# Mutating a minibinder against the Clp protease subunit

The target is the ATP-dependent Clp protease proteolytic subunit: MMELAPSRKIVISNLITDELAGEVISQILAINEYDKHMSQLNTYVREPIEMYISSNGGSASAGFAIIAAMEMSETNIVTYGFGNVASMALGIFVCGDQRFAHRFTRFMYHSVLYGGEGTLKDHYDNFQESSIIQEMYDSLFLEETNITAEQMEDIYEKKSNFFFSGKKAVELGVADVVIGKPELIDEDDDILANLR

The starting design is a 91-residue minibinder: MADFRERVLEKLQKIRRRFRSYFRSSERRTRYGDFDVEYTPRTLENLFHRYYRRLQRILNGRRGKSREQVVSDARSQLEQLERILDRISPR

Structure prediction before any mutation:
């Protein structure tokens, strides 16, 4: 029985929900199963899974479920950051084996806890869970980027939201390469010259 | 396990030396999807550093983790890195 090759392109856009996580995990698993089967052929080359990410985030539990599937994937995953890549979407992005940031992409890193203090006295259980989630999130960046604990504390002290470019993302080790169409840059902006 | 650890680190060092020597002689562009990707010395060093940290965590894993699991995990990461680097190096 012949198996159809699954699409290797996965899109994460808009809100990250449990439904989206289920779809993404299923796609990752299907590609890995196909690649494992095809790898019995000596000439088969595992091409990477391509994840296109343009999202402001969403559910932390959904995001970490996607991250877990990515970490379990034997097939390499490349992540592309387009538009806005923020919150849990940024967490997913940095977990790519290679991480490509478009030159126009805006990234946003934020802390769930403002100062590490409880935000809701009546909901101390929710505070404890939020603290664990924050620690998990911070560990992704300590492990996969060049952001130091000191830099995280500095961001934490100044603002809850830290916005940065694709170029800065590479400097921080959040992204590996800045991409974009050279034609938009290398065309010498003849359009701008004609605007006078 | 010490012998395996040493072989993994030696293999990673061979990979690093291969690309440092090769990269000094030419720049590298390759395609991912519809995009040309240009690698610089800095981006390659960052890639090696990421995998070095991953391998160290695997090799320094918790007590009670089976040797077979550690070997399998380390081999998987080396294979992933080699696939990335083979794509960057067109030879």
């Amino acid at each position: 029985m012949m198996e159809l090759a699954p699409s290797r392109k996965i899109v994460i856009s808009n809100l990250i929900t449990d439904e989206l996580a289920g779809e993404v995990i299923s796609q990752i698993l299907a590609i890995n199963e196909y690649d494992k089967h095809m790898s019995q052929l000596n000439t088969y080359v595992r091409e990477p899974i391509e994840m296109y990410i343009s999202s402001n985030g969403g559910s932390a539990s959904a995001g970490f479920a996607i991250i877990a599937a990515m970490e379990m994937s034997e097939t390499n995953i490349v992540t592309y950051g387009f538009g806005n890549v923020a919150s849990m979407a940024l967490g997913i992005f940095v977990c790519g084996d290679q991480r490509f940031a478009h030159r126009f992409t805006r990234f946003m890193y934020h802390s769930v806890l403002y100062g590490g203090e409880g935000t809701l006295k009546d909901h101390y259980d929710n505070f404890q869970e939020s603290s664990i989630i924050q620690e998990m999130y911070d560990s992704l960046f300590l492990e996969e980027t060049n952001i130091t604990a000191e830099q995280m504390e500095d961001i934490y002290e100044k603002k809850s939201n830290f916005f940065f470019s694709g170029k800065k993302a590479v400097e921080l080790g959040v992204a590996d390469v800045v991409i974009g169409k050279p034609e938009l840059i290398d065309e010498d902006d003849d359009i701008l010259a004609n605007l006078r | 396990m010490a012998d395996f650890r040493e072989r993994v680190l030696e293999k990673l060092q061979k990979i690093r030396r291969r690309f440092r020597s090769y990269f000094r002689s030419s720049e590298r562009r390759t395609r991912y999807g519809d995009f040309d990707v240009e690698y610089t010395p800095r981006t390659l060093e960052n890639l090696f550093h990421r995998y070095y940290r991953r391998l160290q965590r695997i090799l320094n894993g918790r007590r009670g983790k089976s040797r077979e699991q550690v070997v399998s995990d380390a081999r998987s990461q080396l294979e992933q890195l080699e696939r990335i680097l083979d794509r960057i190096s067109p030879r």

The site has two kinds of surface. The target's strands present Tyr80, Phe82, Phe100, Val177 and Ile179 to the binder's Tyr32, Phe35 and Val37. Nearby, the target's acidic Glu47, Asp97, Glu144 and Asp176 pair with arginines on the binder's second and third helices.

All structures and binding outcomes here are computed, not measured. Each variant is compared with the working design, the best so far. Residues belong to the binder unless identified as the target's.

## Glu38Asp, Leu47Phe, Arg50Phe, Ile84Val

The mutations are aspartate in place of Glu38, phenylalanine in place of both Leu47 and Arg50, and valine in place of Ile84. The predicted hold on the target is far looser. No reliable complex emerges. In the second helix, Arg50 gives up salt bridges to target Glu144 and Asp176. Aromatic rings may suit this polar patch poorly, but no single mutation can be blamed.

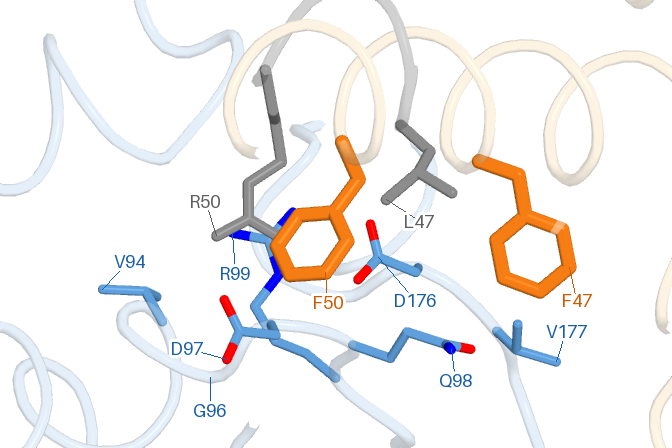
Phenylalanine in place of Arg50 and Leu47, with old side chains gray, new ones orange, and target residues including Asp97, Arg99 and Asp176 blue. In every panel, a dashed line is a polar contact in that particular model; the text counts only contacts that most of the models share.

## Leu47Ile

With isoleucine in place of Leu47, predicted binding is enhanced. Leucine only grazes target Asp97, whereas isoleucine rests against target Gln98 and Asp176, so its branching probably fits better here. The Gly33 backbone also gains a hydrogen bond to target Tyr80, although Arg50 loses its salt bridge to target Glu144. This variant becomes the working design.

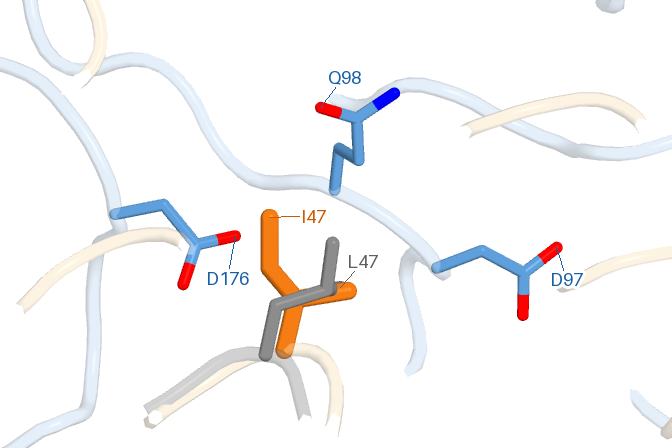
Isoleucine in place of Leu47, with target Asp97, Gln98 and Asp176.

## Arg54Ala

With alanine in place of Arg54, modelled binding goes down sharply. Arginine reaches from the second helix to form salt bridges with target Asp97 and Glu144. Alanine makes no lasting contact, and nearby Arg57 also loses its pairing with target Glu144. A long, positive side chain seems needed between these acids.

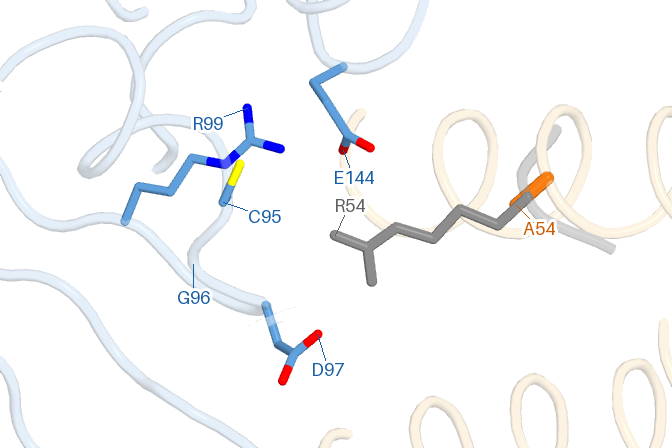
Alanine in place of Arg54, with target Asp97, Arg99 and Glu144.

## Arg83Gln

The variant with glutamine in place of Arg83 is predicted to bind less avidly than the working design. At this third-helix position, glutamine keeps the hydrogen bond to target Asn76 but loses the one to the backbone of target Glu74, along with packing against target Arg46. Arginine's reach apparently outweighs the cost of lying near another positive charge.

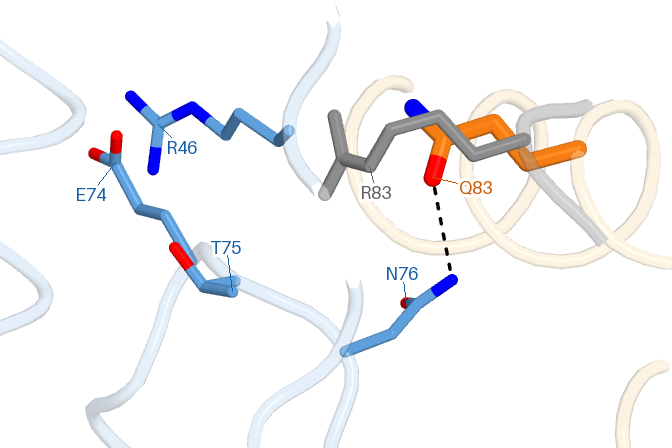
Glutamine in place of Arg83, with target Arg46, Glu74 and Asn76.

## Glu38Val, Arg50Ala, Arg57Lys, Arg62Tyr

For valine in place of Glu38, alanine in place of Arg50, lysine in place of Arg57 and tyrosine in place of Arg62, the computed outcome is a large loss. The binder finds no convincing placement. In the working design, Arg50 pairs with target Asp176 and Arg57 with target Glu144, while the other mutated residues contribute little contact. Disturbing these pairs together may matter.

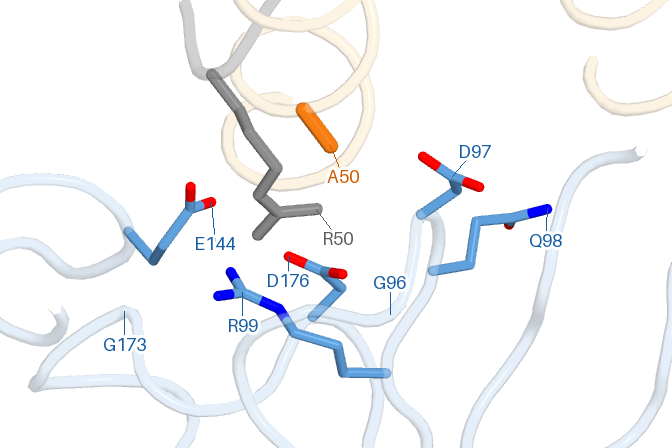
Alanine in place of Arg50, with target Asp97, Arg99 and Asp176.

## Phe35Asn, Glu38Asp, Arg54Lys, Arg87Ala

Consider asparagine in place of Phe35, aspartate in place of Glu38, lysine in place of Arg54 and alanine in place of Arg87. They hurt predicted binding badly, leaving no dependable complex. The second strand loses the ring that lies against target Tyr80, Phe82 and Ile179, and position 87 loses the charge that pairs with target Glu47. Either loss, or the shorter side chain at 54, could contribute.

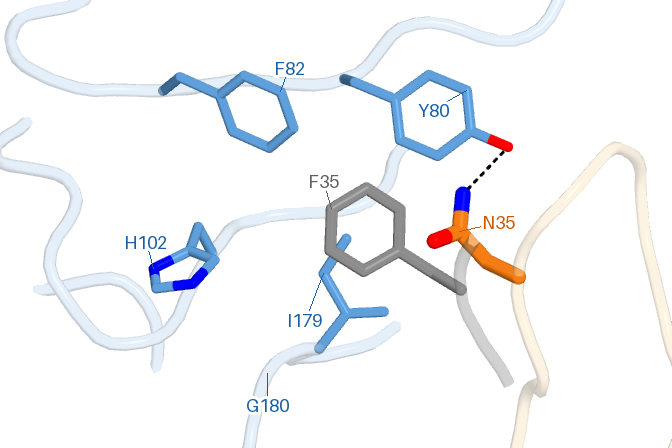
Asparagine in place of Phe35, with target Tyr80, Phe82 and Ile179.

## Arg54Tyr

The mutation is tyrosine in place of Arg54, and the modelled hold is much looser. Tyrosine packs against target Glu144 and hydrogen-bonds to it, but the salt bridges to that residue and target Asp97 disappear. Bulk and hydrogen bonding seem poor substitutes for charge here.

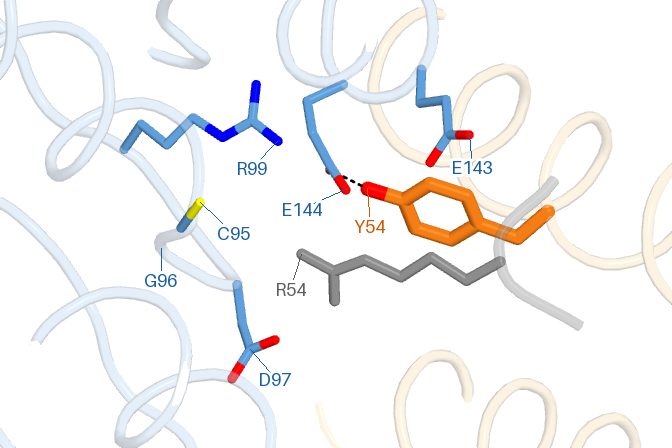
Tyrosine in place of Arg54, with target Asp97 and Glu144.

## Asp34Gly, Arg50Thr, Tyr51His, Gln80Lys

With glycine in place of Asp34, threonine in place of Arg50, histidine in place of Tyr51 and lysine in place of Gln80, predicted binding is enhanced. All four enter the working design.

From the third helix, Lys80 adds a salt bridge to target Asp97 that neutral glutamine cannot make. His51 hydrogen-bonds to that aspartate's backbone, where tyrosine uses its side chain. Thr50 gives up the salt bridge to target Asp176, so Arg50 is dispensable in this setting, and loop position 34 stays out of contact. The new charge pair is a plausible cause, though its effect is not isolated.

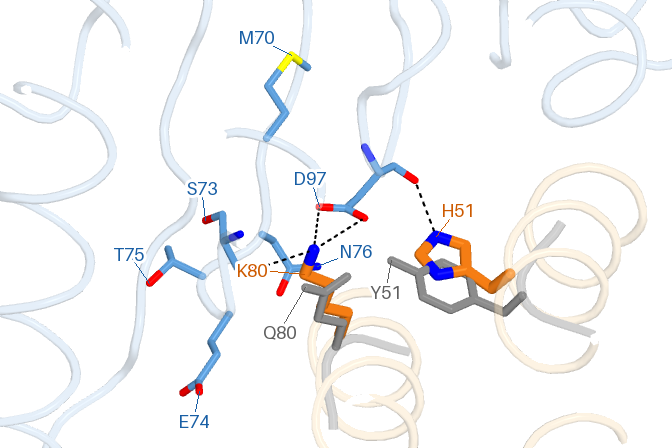
Lysine in place of Gln80 and histidine in place of Tyr51, with target Ser73, Glu74, Asn76 and Asp97.

## Arg29Glu, Arg53Glu, Arg57Ile, Lys80Arg

With glutamate in place of both Arg29 and Arg53, isoleucine in place of Arg57 and arginine in place of Lys80, computed binding drops steeply. Glu53 lacks arginine's hydrogen bonds to target Glu143, Thr145 and Asn146, and Ile57 cannot form salt bridges with target Glu143 and Glu144. Since Arg80 keeps the pairing with target Asp97, lost positive charge on the second helix is the likelier cause.

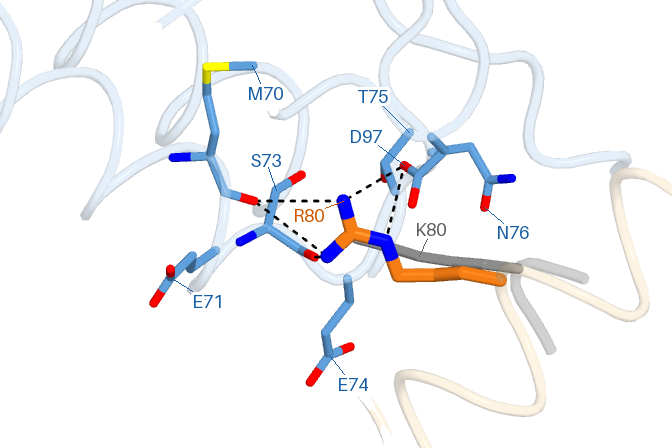
Arginine in place of Lys80, with target Met70, Ser73 and Asp97.

## Phe35Trp, Glu38Ala, Ile47Val, Arg53Pro

The variant with tryptophan in place of Phe35, alanine in place of Glu38, valine in place of Ile47 and proline in place of Arg53 is expected to bind far less avidly. Val47 still meets target Asp176, but Trp35 loses packing against target His102 and Gly180. Pro53 forfeits arginine's hydrogen bonds and may distort its helix. These effects cannot be separated.

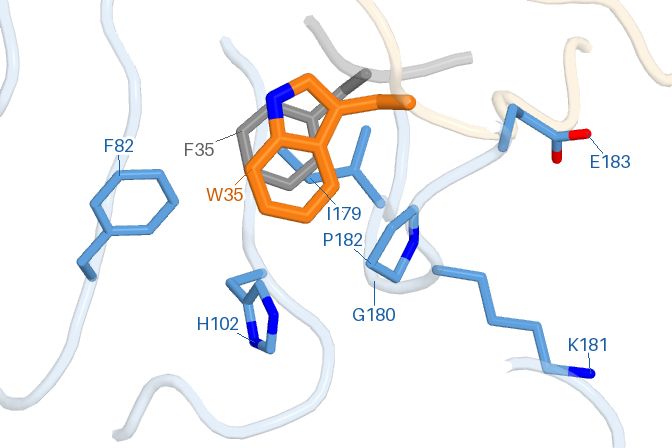
Tryptophan in place of Phe35, with target Phe82, His102 and Ile179.

## Ile47Thr, Arg53His, Arg54Asp, Arg57Gln

For threonine in place of Ile47, histidine in place of Arg53, aspartate in place of Arg54 and glutamine in place of Arg57, the predicted outcome is a heavy loss. No trustworthy bound structure results. The mutations strip the second helix of arginines that grip target Asp97, Glu143 and Glu144, and Asp54 probably adds repulsion.

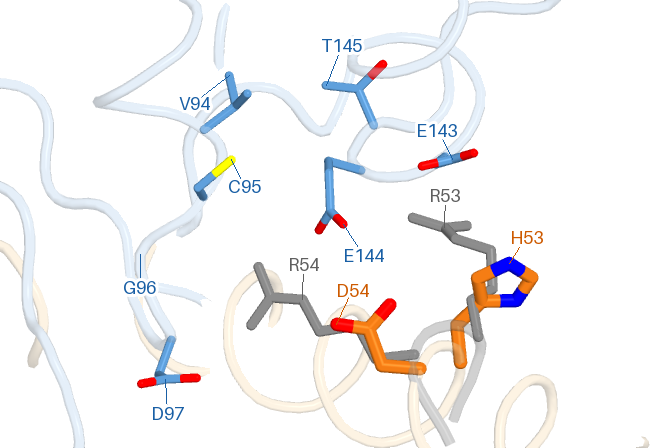
Histidine in place of Arg53 and aspartate in place of Arg54, overlaid on the working design's pose, with target Asp97, Glu143 and Glu144.

## Asp36Pro

Take proline in place of Asp36. It hurts predicted binding. The mutation removes a negative charge near target Glu183 and leaves a faint contact with target Ile179, so the contacts do not explain the loss. Proline's constrained backbone may suit the second strand poorly.

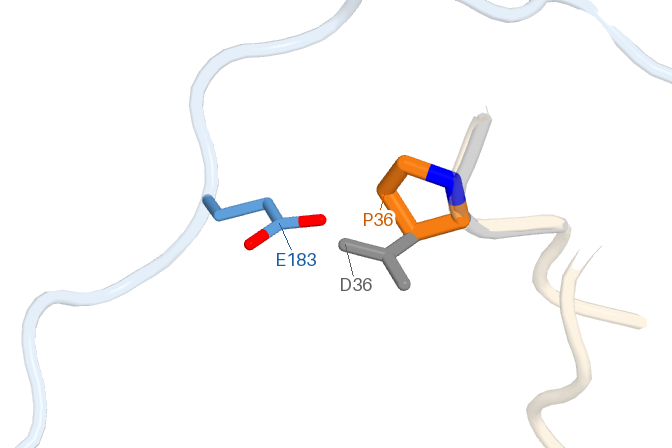
Proline in place of Asp36, with target Glu183.

## Arg29Asn, Phe35Ile, Arg42His, Arg54Tyr

The mutations are asparagine in place of Arg29, isoleucine in place of Phe35, histidine in place of Arg42 and tyrosine in place of Arg54. The predicted hold is far looser, and the binder's placement is uncertain. Arg29 and Arg42 scarcely engage the target in the working design. Tyrosine at 54 is already unfavorable alone, and removing the Phe35 ring may compound the damage.

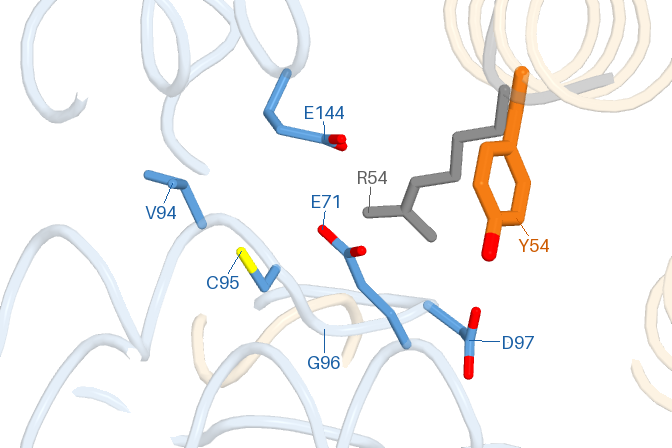
Tyrosine in place of Arg54, overlaid on the working design's pose, with target Cys95, Gly96, Asp97 and Glu144.

## Val37Arg, Thr43Asp, Arg53Lys, Arg83Ala

With arginine in place of Val37, aspartate in place of Thr43, lysine in place of Arg53 and alanine in place of Arg83, modelled binding is greatly reduced. Arg37 trades packing against target Phe100 and Val177 for a salt bridge to target Glu183, while position 43 shifts from target Asp176 to Val177. Lys53 keeps only the hydrogen bond to target Thr145, and Ala83 merely brushes target Asn76. The new salt bridge apparently cannot offset these losses.

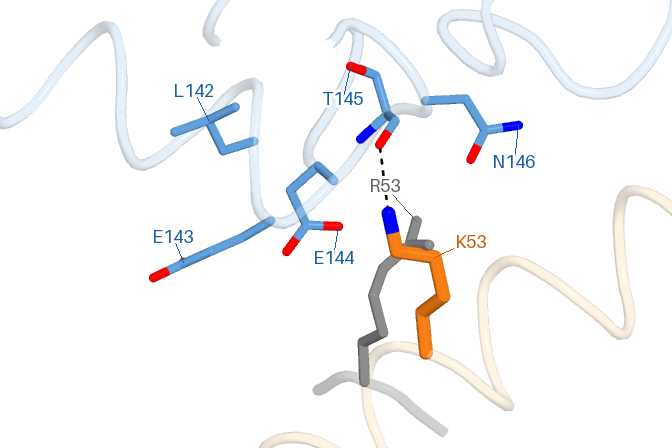
Lysine in place of Arg53, with target Glu143, Thr145 and Asn146.

## Val37Pro, Arg42Gln, Ser76Ile, Arg83Ala

With proline in place of Val37, glutamine in place of Arg42, isoleucine in place of Ser76 and alanine in place of Arg83, predicted binding goes down sharply. Without a credible complex, any explanation is tentative. Proline may disturb the strand facing target Phe100, and alanine cannot make arginine's hydrogen bonds to target Glu74 and Asn76.

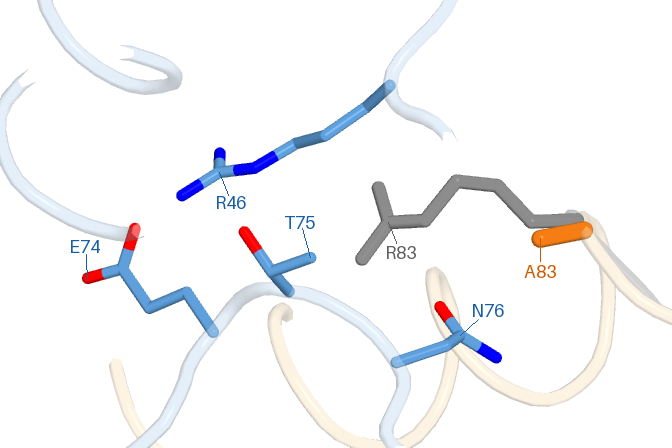
Alanine in place of Arg83, overlaid on the working design's pose, with target Arg46, Glu74 and Asn76.

## Gln13Asp

The variant with aspartate in place of Gln13 is expected to bind about as well as the working design. Neither side chain makes steady contact with the target from the first helix, which probably explains the tolerance. The mutation is not kept.

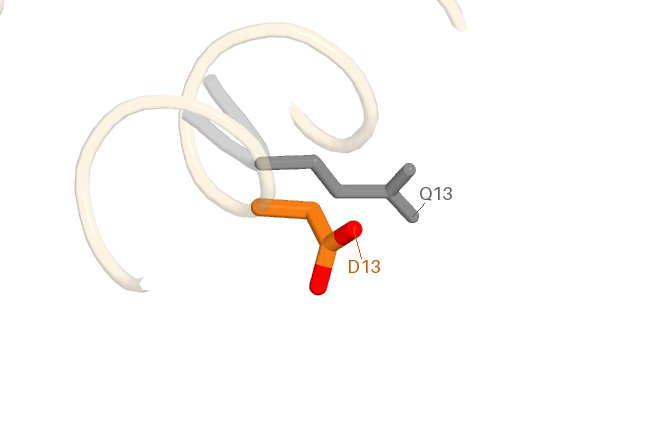
Aspartate in place of Gln13, with no target residue near enough to draw.

## What the target wants from a binder

The best design carries glycine in place of Asp34, isoleucine in place of Leu47, threonine in place of Arg50, histidine in place of Tyr51 and lysine in place of Gln80. Its interface is confidently modelled, and its predicted binding is far better than the starting design's.

Its sequence is: MADFRERVLEKLQKIRRRFRSYFRSSERRTRYGGFDVEYTPRTLENIFHTHYRRLQRILNGRRGKSREQVVSDARSQLEKLERILDRISPR

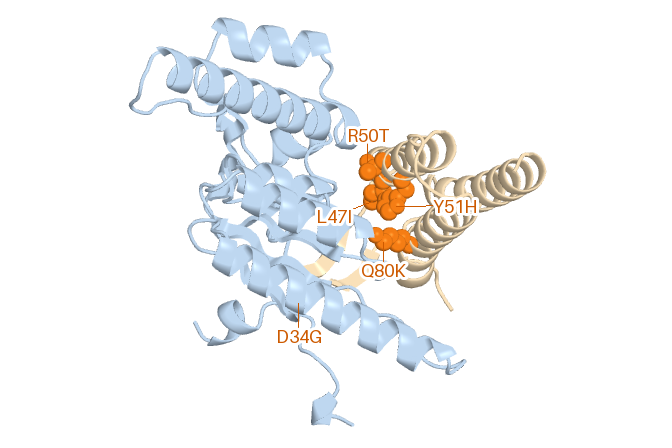
The final complex, with the target pale blue, the binder pale orange and side chains that differ from the start as orange spheres.

The predictions favor long, positive side chains facing the target's acids and loop backbones. The clearest cases are Arg54, between target Asp97 and Glu144, and Arg83, beside target Glu74 and Asn76. Support for Arg53, Arg57 and Lys80, and for polar His51, comes only from combined mutations.

They also favor well-fitted packing: isoleucine over leucine at 47 and, less directly, Phe35 and Val37 against the target's nonpolar strands, alongside the untested Tyr32. They argue against neutral or acidic replacements for Arg54, shortening Arg83, removing several interface arginines together, and putting proline in the contacting strand.